The starting design is a 74-residue helical minibinder that lays its first and third helices against the target, a DUF892 family protein from Escherichia coli.

Target: MMSLWDALRMNMMISYQELVRTFLSGYVFEQFEIACYTSLLAAAKNAGDTASIPTIEAILNEEKQMADWLIQNIPQTTEKFLIRSETDGVEAKK

Starting design: DPEARIVSRIKRAAPRLFRQMIEDLGLDEGEFEDKLEELRDEADEVKSPRELVRFLRRFRRKMQILIDAFARRQ

Backbone model:
Amino acid sequence: MMSLWDALRMNMMISYQELVRTFLSGYVFEQFEIACYTSLLAAAKNAGDTASIPTIEAILNEEKQMADWLIQNIPQTTEKFLIRSETDGVEAKK
Amino acid sequence: DPEARIVSRIKRAAPRLFRQMIEDLGLDEGEFEDKLEELRDEADEVKSPRELVRFLRRFRRKMQILIDAFARRQ
Repeated sequence: MMSLWDALRMNMMISYQELVRTFLSGYVFEQFEIACYTSLLAAAKNAGDTASIPTIEAILNEEKQMADWLIQNIPQTTEKFLIRSETDGVEAKK
Repeated sequence: DPEARIVSRIKRAAPRLFRQMIEDLGLDEGEFEDKLEELRDEADEVKSPRELVRFLRRFRRKMQILIDAFARRQ
């Protein structure tokens, strides 16, 4: 199954404005996931729910890795959008 | 029970984020209304940390649908 982030990689063919928005939205989503699992992990530890802890920790690590990938791509994508906007003057499509 | 309260807050926040993401990506709200309602129904069934984890994985797949729809707009 194609992951959420494989679709972002394939989107390098769309306008830089749309790509910037996609990476920003993807990063926000990953941070929501990280916050959810971080809170749940703390609550599970407090409650003594040791059965849930390894699963939550594994997922939290995956979400952090995906967030790292997204944030590393945002400056590059933003720079390309800004350079194109200065050169061409207008986004190619709405 | 603190754990149950955290579970309840998270499951309620996910549908709100889904709707916000539809707007942020400039997608047609009508196109995704069925998926939003499904997400709300799924959230209502969550009562435990294990169920919340499964719910959040399903929520991620629904978010994938939004991102895919945005990508195909081009």

The binder's Ala13, Ala14, Leu17, Phe59 and Met63 gather around the target's Phe29 and Phe32, and its Pro49 and Leu52 rest on the target's Leu40. Binder Arg57 and Arg60 form salt bridges with target glutamates, while the end of helix 3 reaches the target's Leu4, Glu18 and Thr22.

All structures here are computed, and the verdicts on binding are derived from them without any measurement. Each trial mutates the binder in the best design so far and is compared with that design.

What does Ile67Phe, late in helix 3, do to the starting design?

Prediction: The design ranks better. Isoleucine packs only against the target's Leu4, whereas phenylalanine also reaches Thr22, Ser25 and Gly26. Small residues such as serine and glycine leave room on a helix surface, which the flat ring probably fills. At the far end, binder Glu3 and Ile6 lose some contact. Phe67 is carried forward.

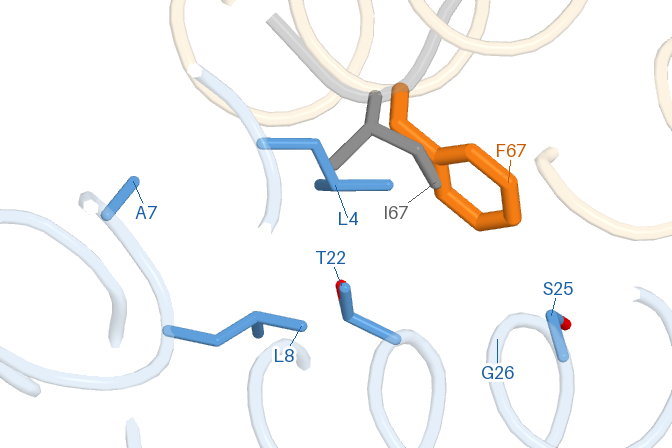
Ile67Phe near target Leu4, Thr22, Ser25 and Gly26, with the old side chain gray, the new one orange and target residues blue. Only one of the repeated predictions is pictured each time, with dashes for its possible hydrogen bonds; the text goes by what most predictions agree on, which may be fewer bonds.

How does Glu3Asp fare at the start of helix 1?

Prediction: It ranks worse. Glutamate lies against the target's Ala43, but the shorter aspartate only grazes Ala43 and Ala47. Binder Ile6 and Pro49 also lose packing, which may outweigh a new salt bridge from binder Arg50 to target Asp49. Glu3 stays.

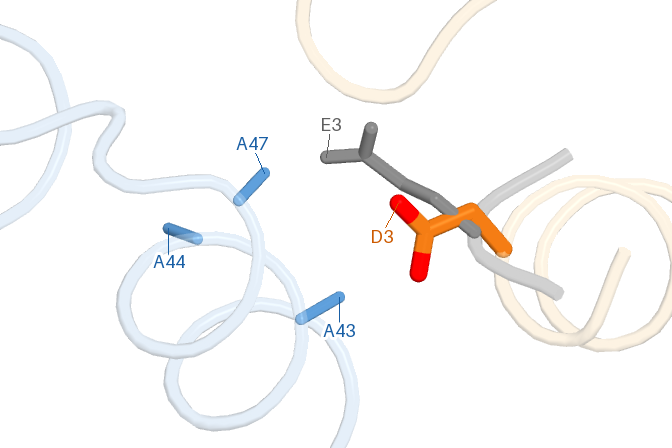
Glu3Asp beside target Ala43, Ala44 and Ala47.

What happens with Phe70Lys, near the end of helix 3?

Prediction: The mutation is predicted to be helpful. Phenylalanine rests against the target's Glu18, while lysine forms a salt bridge with it. Pairing the charges seems to be worth the closeness of the target's positive Arg21. Binder Arg57 also gains salt bridges to target Glu62 and Glu63, and binder Met21 picks up target Phe29. Lys70 is kept.

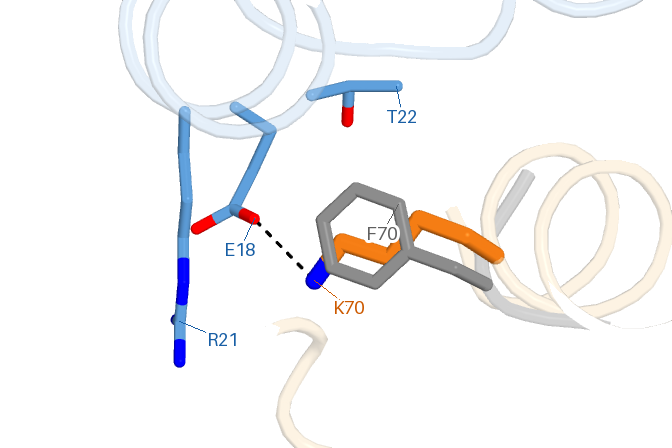
Phe70Lys with target Glu18, Arg21 and Thr22.

And Lys70Trp at the same position?

Prediction: This variant ranks worse. Tryptophan packs on the target's Ile14 and Thr22 and hydrogen-bonds to Thr22, but the salt bridge to Glu18 is gone. With lysine ahead of both aromatic residues, charge appears to count for more than bulk here, and Lys70 remains.

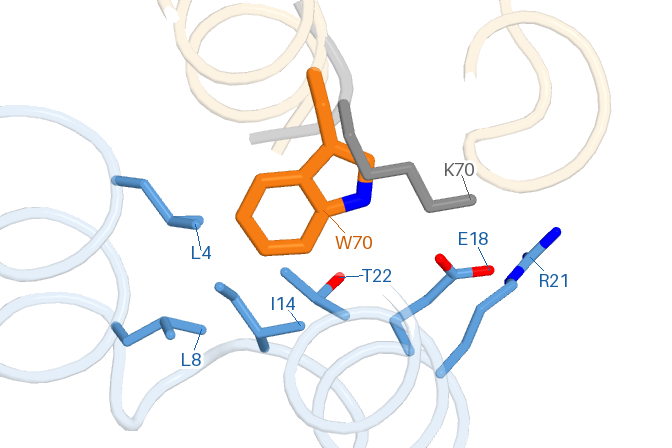
Lys70Trp among target Ile14, Glu18, Arg21 and Thr22.

What is the effect of Leu17Trp in helix 1?

Prediction: It is predicted to be harmful. Tryptophan keeps leucine's contact with the target's Phe32 and adds Val28, yet binder Ala14 loses its own contact with Phe32. The larger side chain may disturb the close fit around that ring, so Leu17 stays.

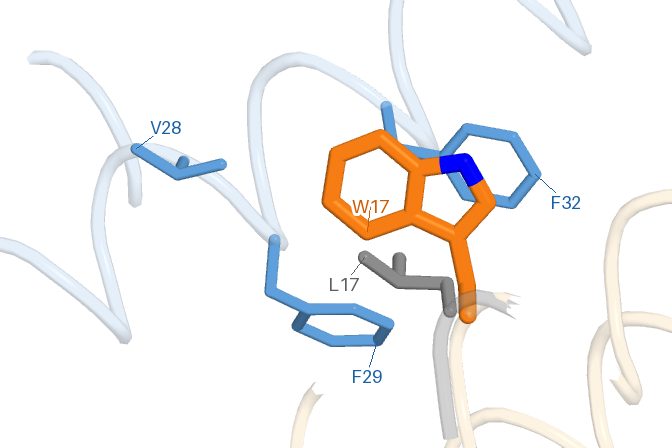
Leu17Trp next to target Val28, Phe29 and Phe32.

How does Asp24Trp, further along helix 1, compare?

Prediction: The design ranks worse. A backbone hydrogen bond with the target's Arg21 survives, and tryptophan adds packing on Val28, while binder Ala71 loses touch with target Ala7. Removing a negative charge near Arg21 could contribute, though the contacts give no clear cause. Asp24 is retained.

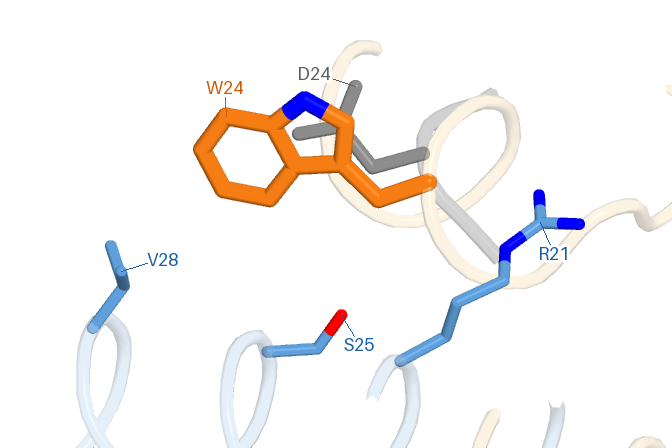
Asp24Trp near target Arg21, Ser25 and Val28.

What comes of Ala13Val in helix 1?

Prediction: A worse ranking follows. Both residues pack on the target's Phe32. Elsewhere, binder Leu56 gains target Cys36, but binder Arg60 and Ala71 lose target Met66 and Ala7. Valine branches close to the backbone and suits a helix less well than alanine, which may matter at a close contact. Ala13 stays.

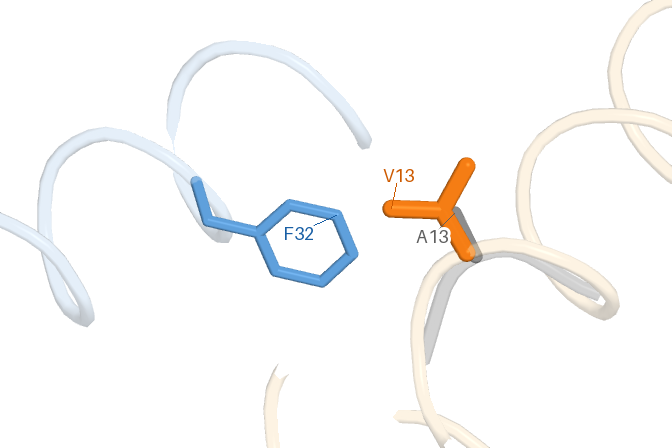
Ala13Val against target Phe32.

What does Phe67Met do in helix 3?

Prediction: Methionine ranks worse. It only brushes the target's Leu4, Leu8 and Thr22, giving up the ring's packing across Leu4, Thr22, Ser25 and Gly26. A flexible hydrophobic chain seems a poor substitute for a broad, rigid face, and Phe67 is retained.

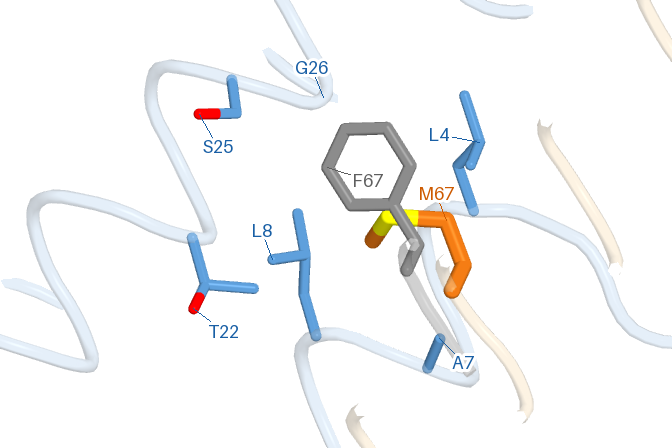
Phe67Met near target Leu4, Leu8, Thr22, Ser25 and Gly26.

Back in helix 1, what about Ala13Tyr?

Prediction: This mutation is predicted to be harmful. Tyrosine touches the target's Phe32, as alanine does, and finds no further partner, while binder Arg57 loses its salt bridge to target Glu63. Since valine also trails alanine, the position probably favors a small side chain. Ala13 remains.

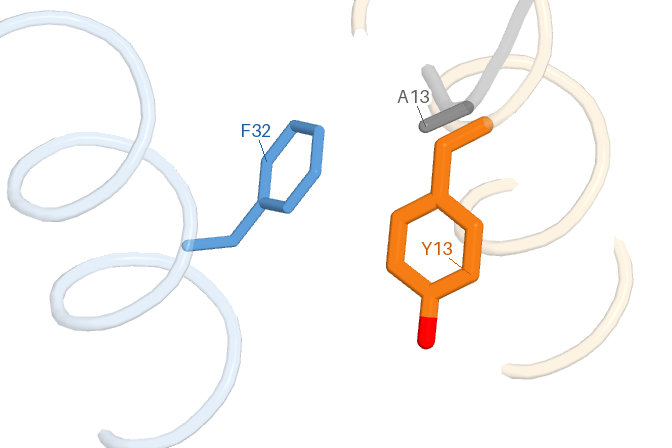
Ala13Tyr beside target Phe32.

How does the design respond to Glu3Val, at the binder's N-terminal end?

Prediction: It ranks far worse. Glutamate lies on the target's Ala43 and Ala47, close to the like-charged Asp49, but with valine the complex has no reliable pose. Those modest contacts do not explain so large a drop. Glutamate favors helices more than valine or aspartate does, which is one possible factor. Glu3 stays.

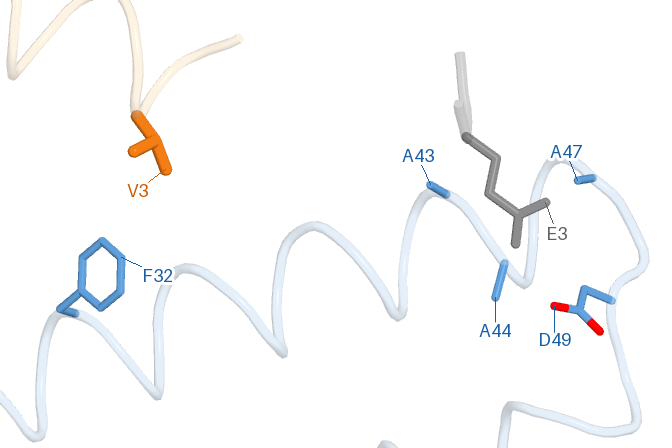
Glu3Val laid onto the earlier design's pose, near target Ala43, Ala47 and Asp49.

What follows from Phe59Trp, in the middle of helix 3?

Prediction: The variant ranks far worse. Phenylalanine packs against both Phe29 and Phe32 of the target, whereas tryptophan holds no consistent contact, perhaps because its double ring does not fit. Binder Arg60 gains a salt bridge to target Glu33, but binder Arg57 loses one to Glu63. Phe59 is kept.

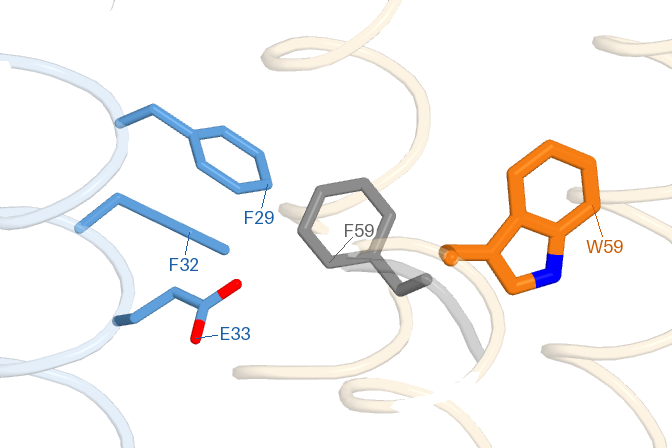
Phe59Trp with target Phe29, Phe32 and Glu33.

What if Phe67Ile restores the starting residue, with Lys70 now present?

Prediction: The reversal is predicted to be very harmful. Isoleucine packs on the target's Leu4, Trp5 and Leu8 but leaves Thr22, Ser25 and Gly26. Contacts along binder helix 1 also rearrange, with Ala14 and Met21 losing target Phe32 and Phe29. Phe67 stays, its ring apparently helping to seat the whole binder.

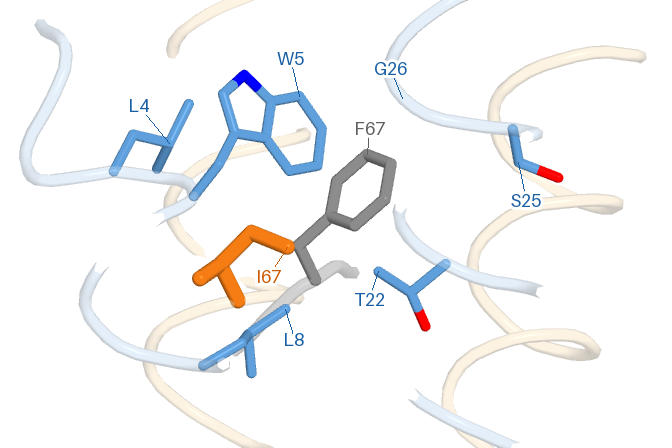
Phe67Ile among target Leu4, Trp5, Leu8, Thr22, Ser25 and Gly26.

How does Asp24Glu, which keeps the negative charge, fare in helix 1?

Prediction: It ranks far worse. The backbone hydrogen bond with the target's Arg21 disappears, and glutamate finds no lasting partner. The pose shifts, and binder Ala14, Met21 and Arg57 all lose contacts. As both glutamate and tryptophan trail Asp24, its short length may matter more than charge alone, and it remains.

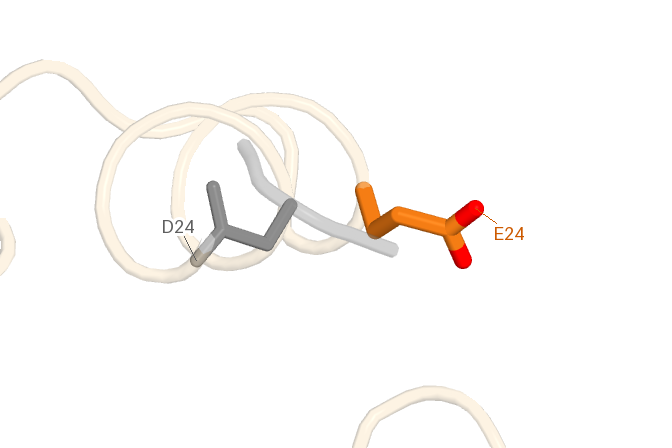
Asp24Glu, with the old binder laid onto the new pose and no target residue close enough to draw.

What does Met63Leu do in helix 3?

Prediction: The design ranks far worse. Both side chains pack on the target's Phe29, so the contacts leave the drop unexplained. Unbranched methionine may adapt to a space that leucine cannot. Met63 stays.

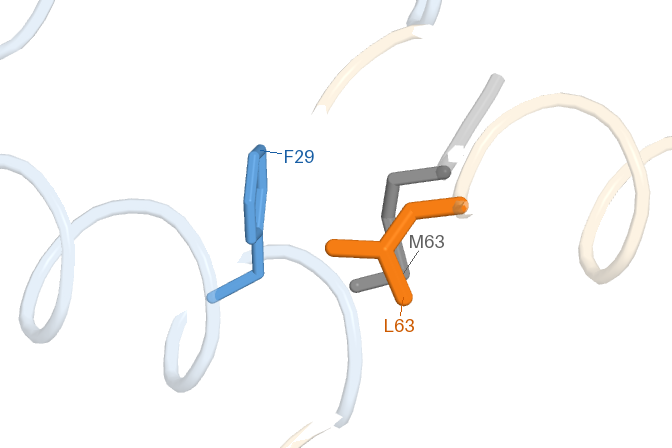
Met63Leu against target Phe29.

What happens with Pro49Ile, at the start of helix 3?

Prediction: Isoleucine ranks better. By now proline only skims the target's Leu40 and Asp49, while isoleucine packs on Leu40, Ala43 and Ala44, a nonpolar patch that plausibly suits a larger hydrophobic side chain. Binder Ile10 and Val53 also gain target Leu40 and Ile56, respectively, although binder Glu3 leaves Ala43. Ile49 is carried forward.

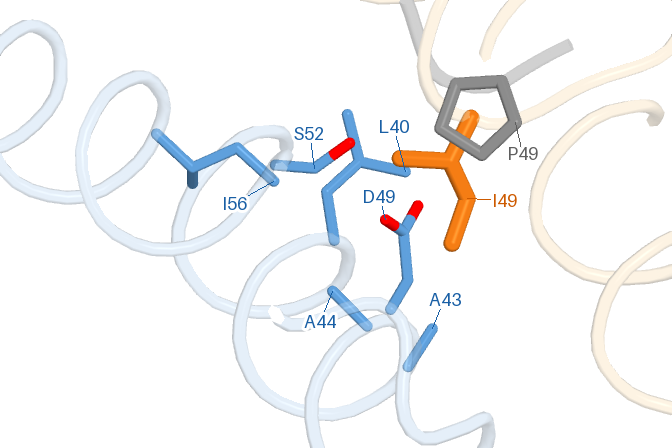
Pro49Ile near target Leu40, Ala43, Ala44 and Asp49.

One helical turn along, what is the effect of Val53Ile?

Prediction: The mutation is predicted to be harmless, ranking about the same. Either residue packs on the target's Ile56, and binder Ile10 loses its contact with target Leu40. The extra carbon brings no evident benefit, so Val53 is retained.

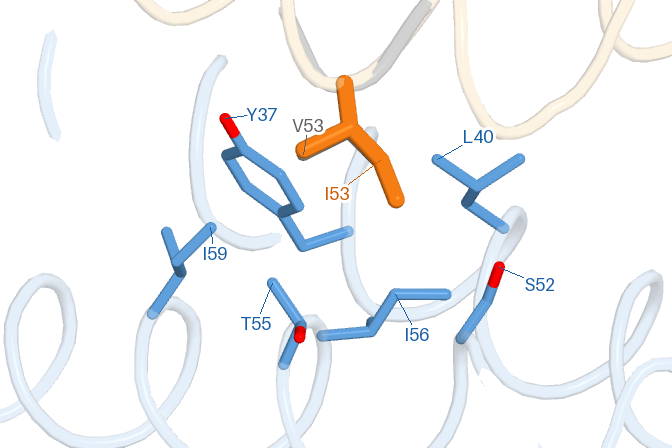
Val53Ile with target Tyr37, Leu40, Ile56 and Ile59.

How does Ala14Glu compare in helix 1?

Prediction: It ranks far worse. Alanine sits against the target's Phe32, and with glutamate no dependable pose emerges. A longer, charged side chain is probably hard to bury against that ring, especially with the target's Glu33 nearby. Ala14 stays.

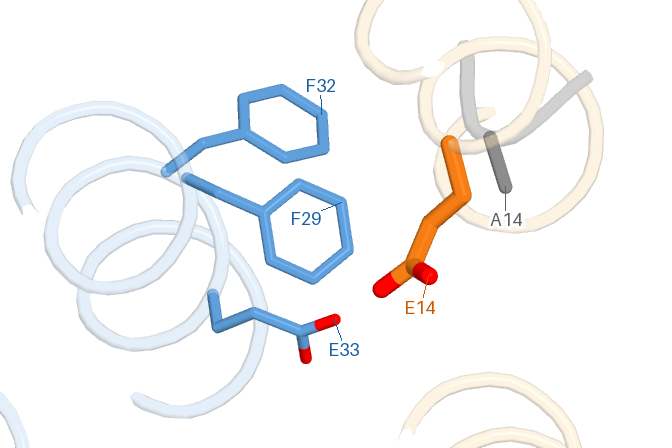
Ala14Glu beside target Phe29, Phe32 and Glu33.

What does Glu42Ala do in helix 2?

Prediction: The ranking is essentially unchanged. Neither residue makes a persistent contact with the target, which likely explains why losing the charge matters so little. Glu42 is left in place.

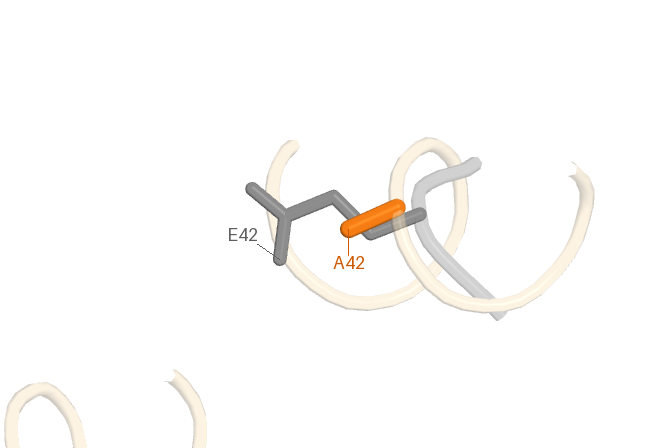
Glu42Ala, with no target residue close enough to draw.

What comes of Leu52Lys, early in helix 3?

Prediction: It is predicted to be severely harmful. Leucine packs against the target's Leu40, but the lysine variant cannot be placed on the target with any certainty. Putting a charge into a hydrophobic contact is the likely cause. Leu52 remains.

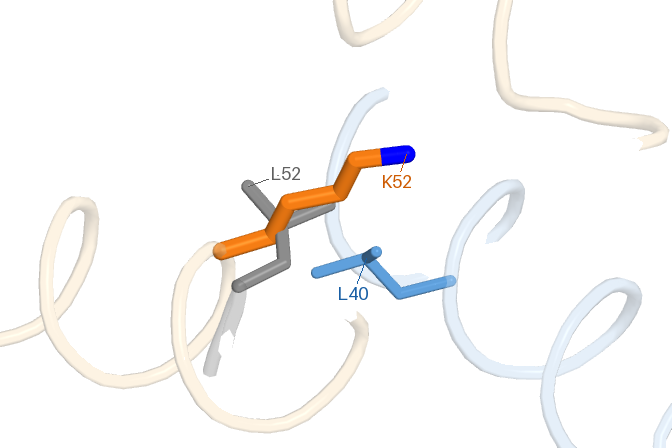
Leu52Lys next to target Leu40.

The best design overall carries Ile67Phe/Phe70Lys/Pro49Ile. It ranks far better than the start, and its interface is modelled with confidence.

Final design: DPEARIVSRIKRAAPRLFRQMIEDLGLDEGEFEDKLEELRDEADEVKSIRELVRFLRRFRRKMQILFDAKARRQ

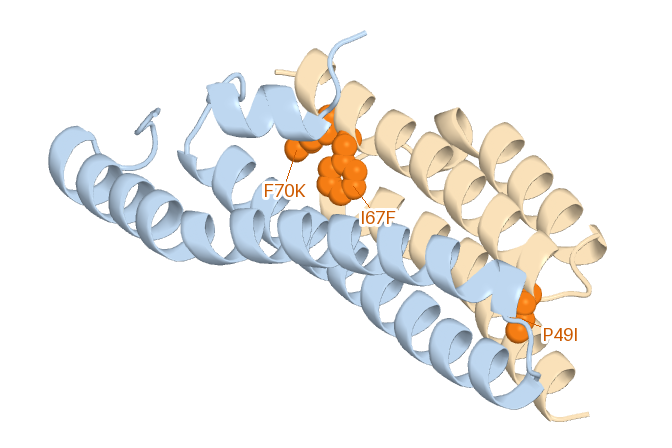
The final complex, with the target pale blue, the binder pale orange and the side chains that differ from the start shown as orange spheres.

For this target, the predictions favor a closely fitted hydrophobic center around its Phe29 and Phe32. The binder supplies this with small alanines at 13 and 14, leucine at 17, phenylalanine at 59 and methionine at 63. On one side, the target's Leu40, Ala43, Ala44 and Ile56 favor aliphatic partners: binder Ile49, Leu52 and either valine or isoleucine at 53. On the other, the surface formed by the target's Leu4, Thr22, Ser25 and Gly26 is best served by the ring of binder Phe67.

Around this packing, the predictions favor lysine at binder position 70, facing the target's Glu18, along with the existing Asp24 and Glu3. Binder Arg57 and Arg60 pair with the target's Glu30, Glu62 and Glu63, although no trial mutates either arginine.

The changes the predictions disfavor are extra bulk around the target's Phe32, charges at the hydrophobic binder positions 14 and 52, and aromatic residues at 70. Even mild-looking swaps such as Asp24Glu and Met63Leu rank far worse, so side-chain shape deserves as much attention as chemical class.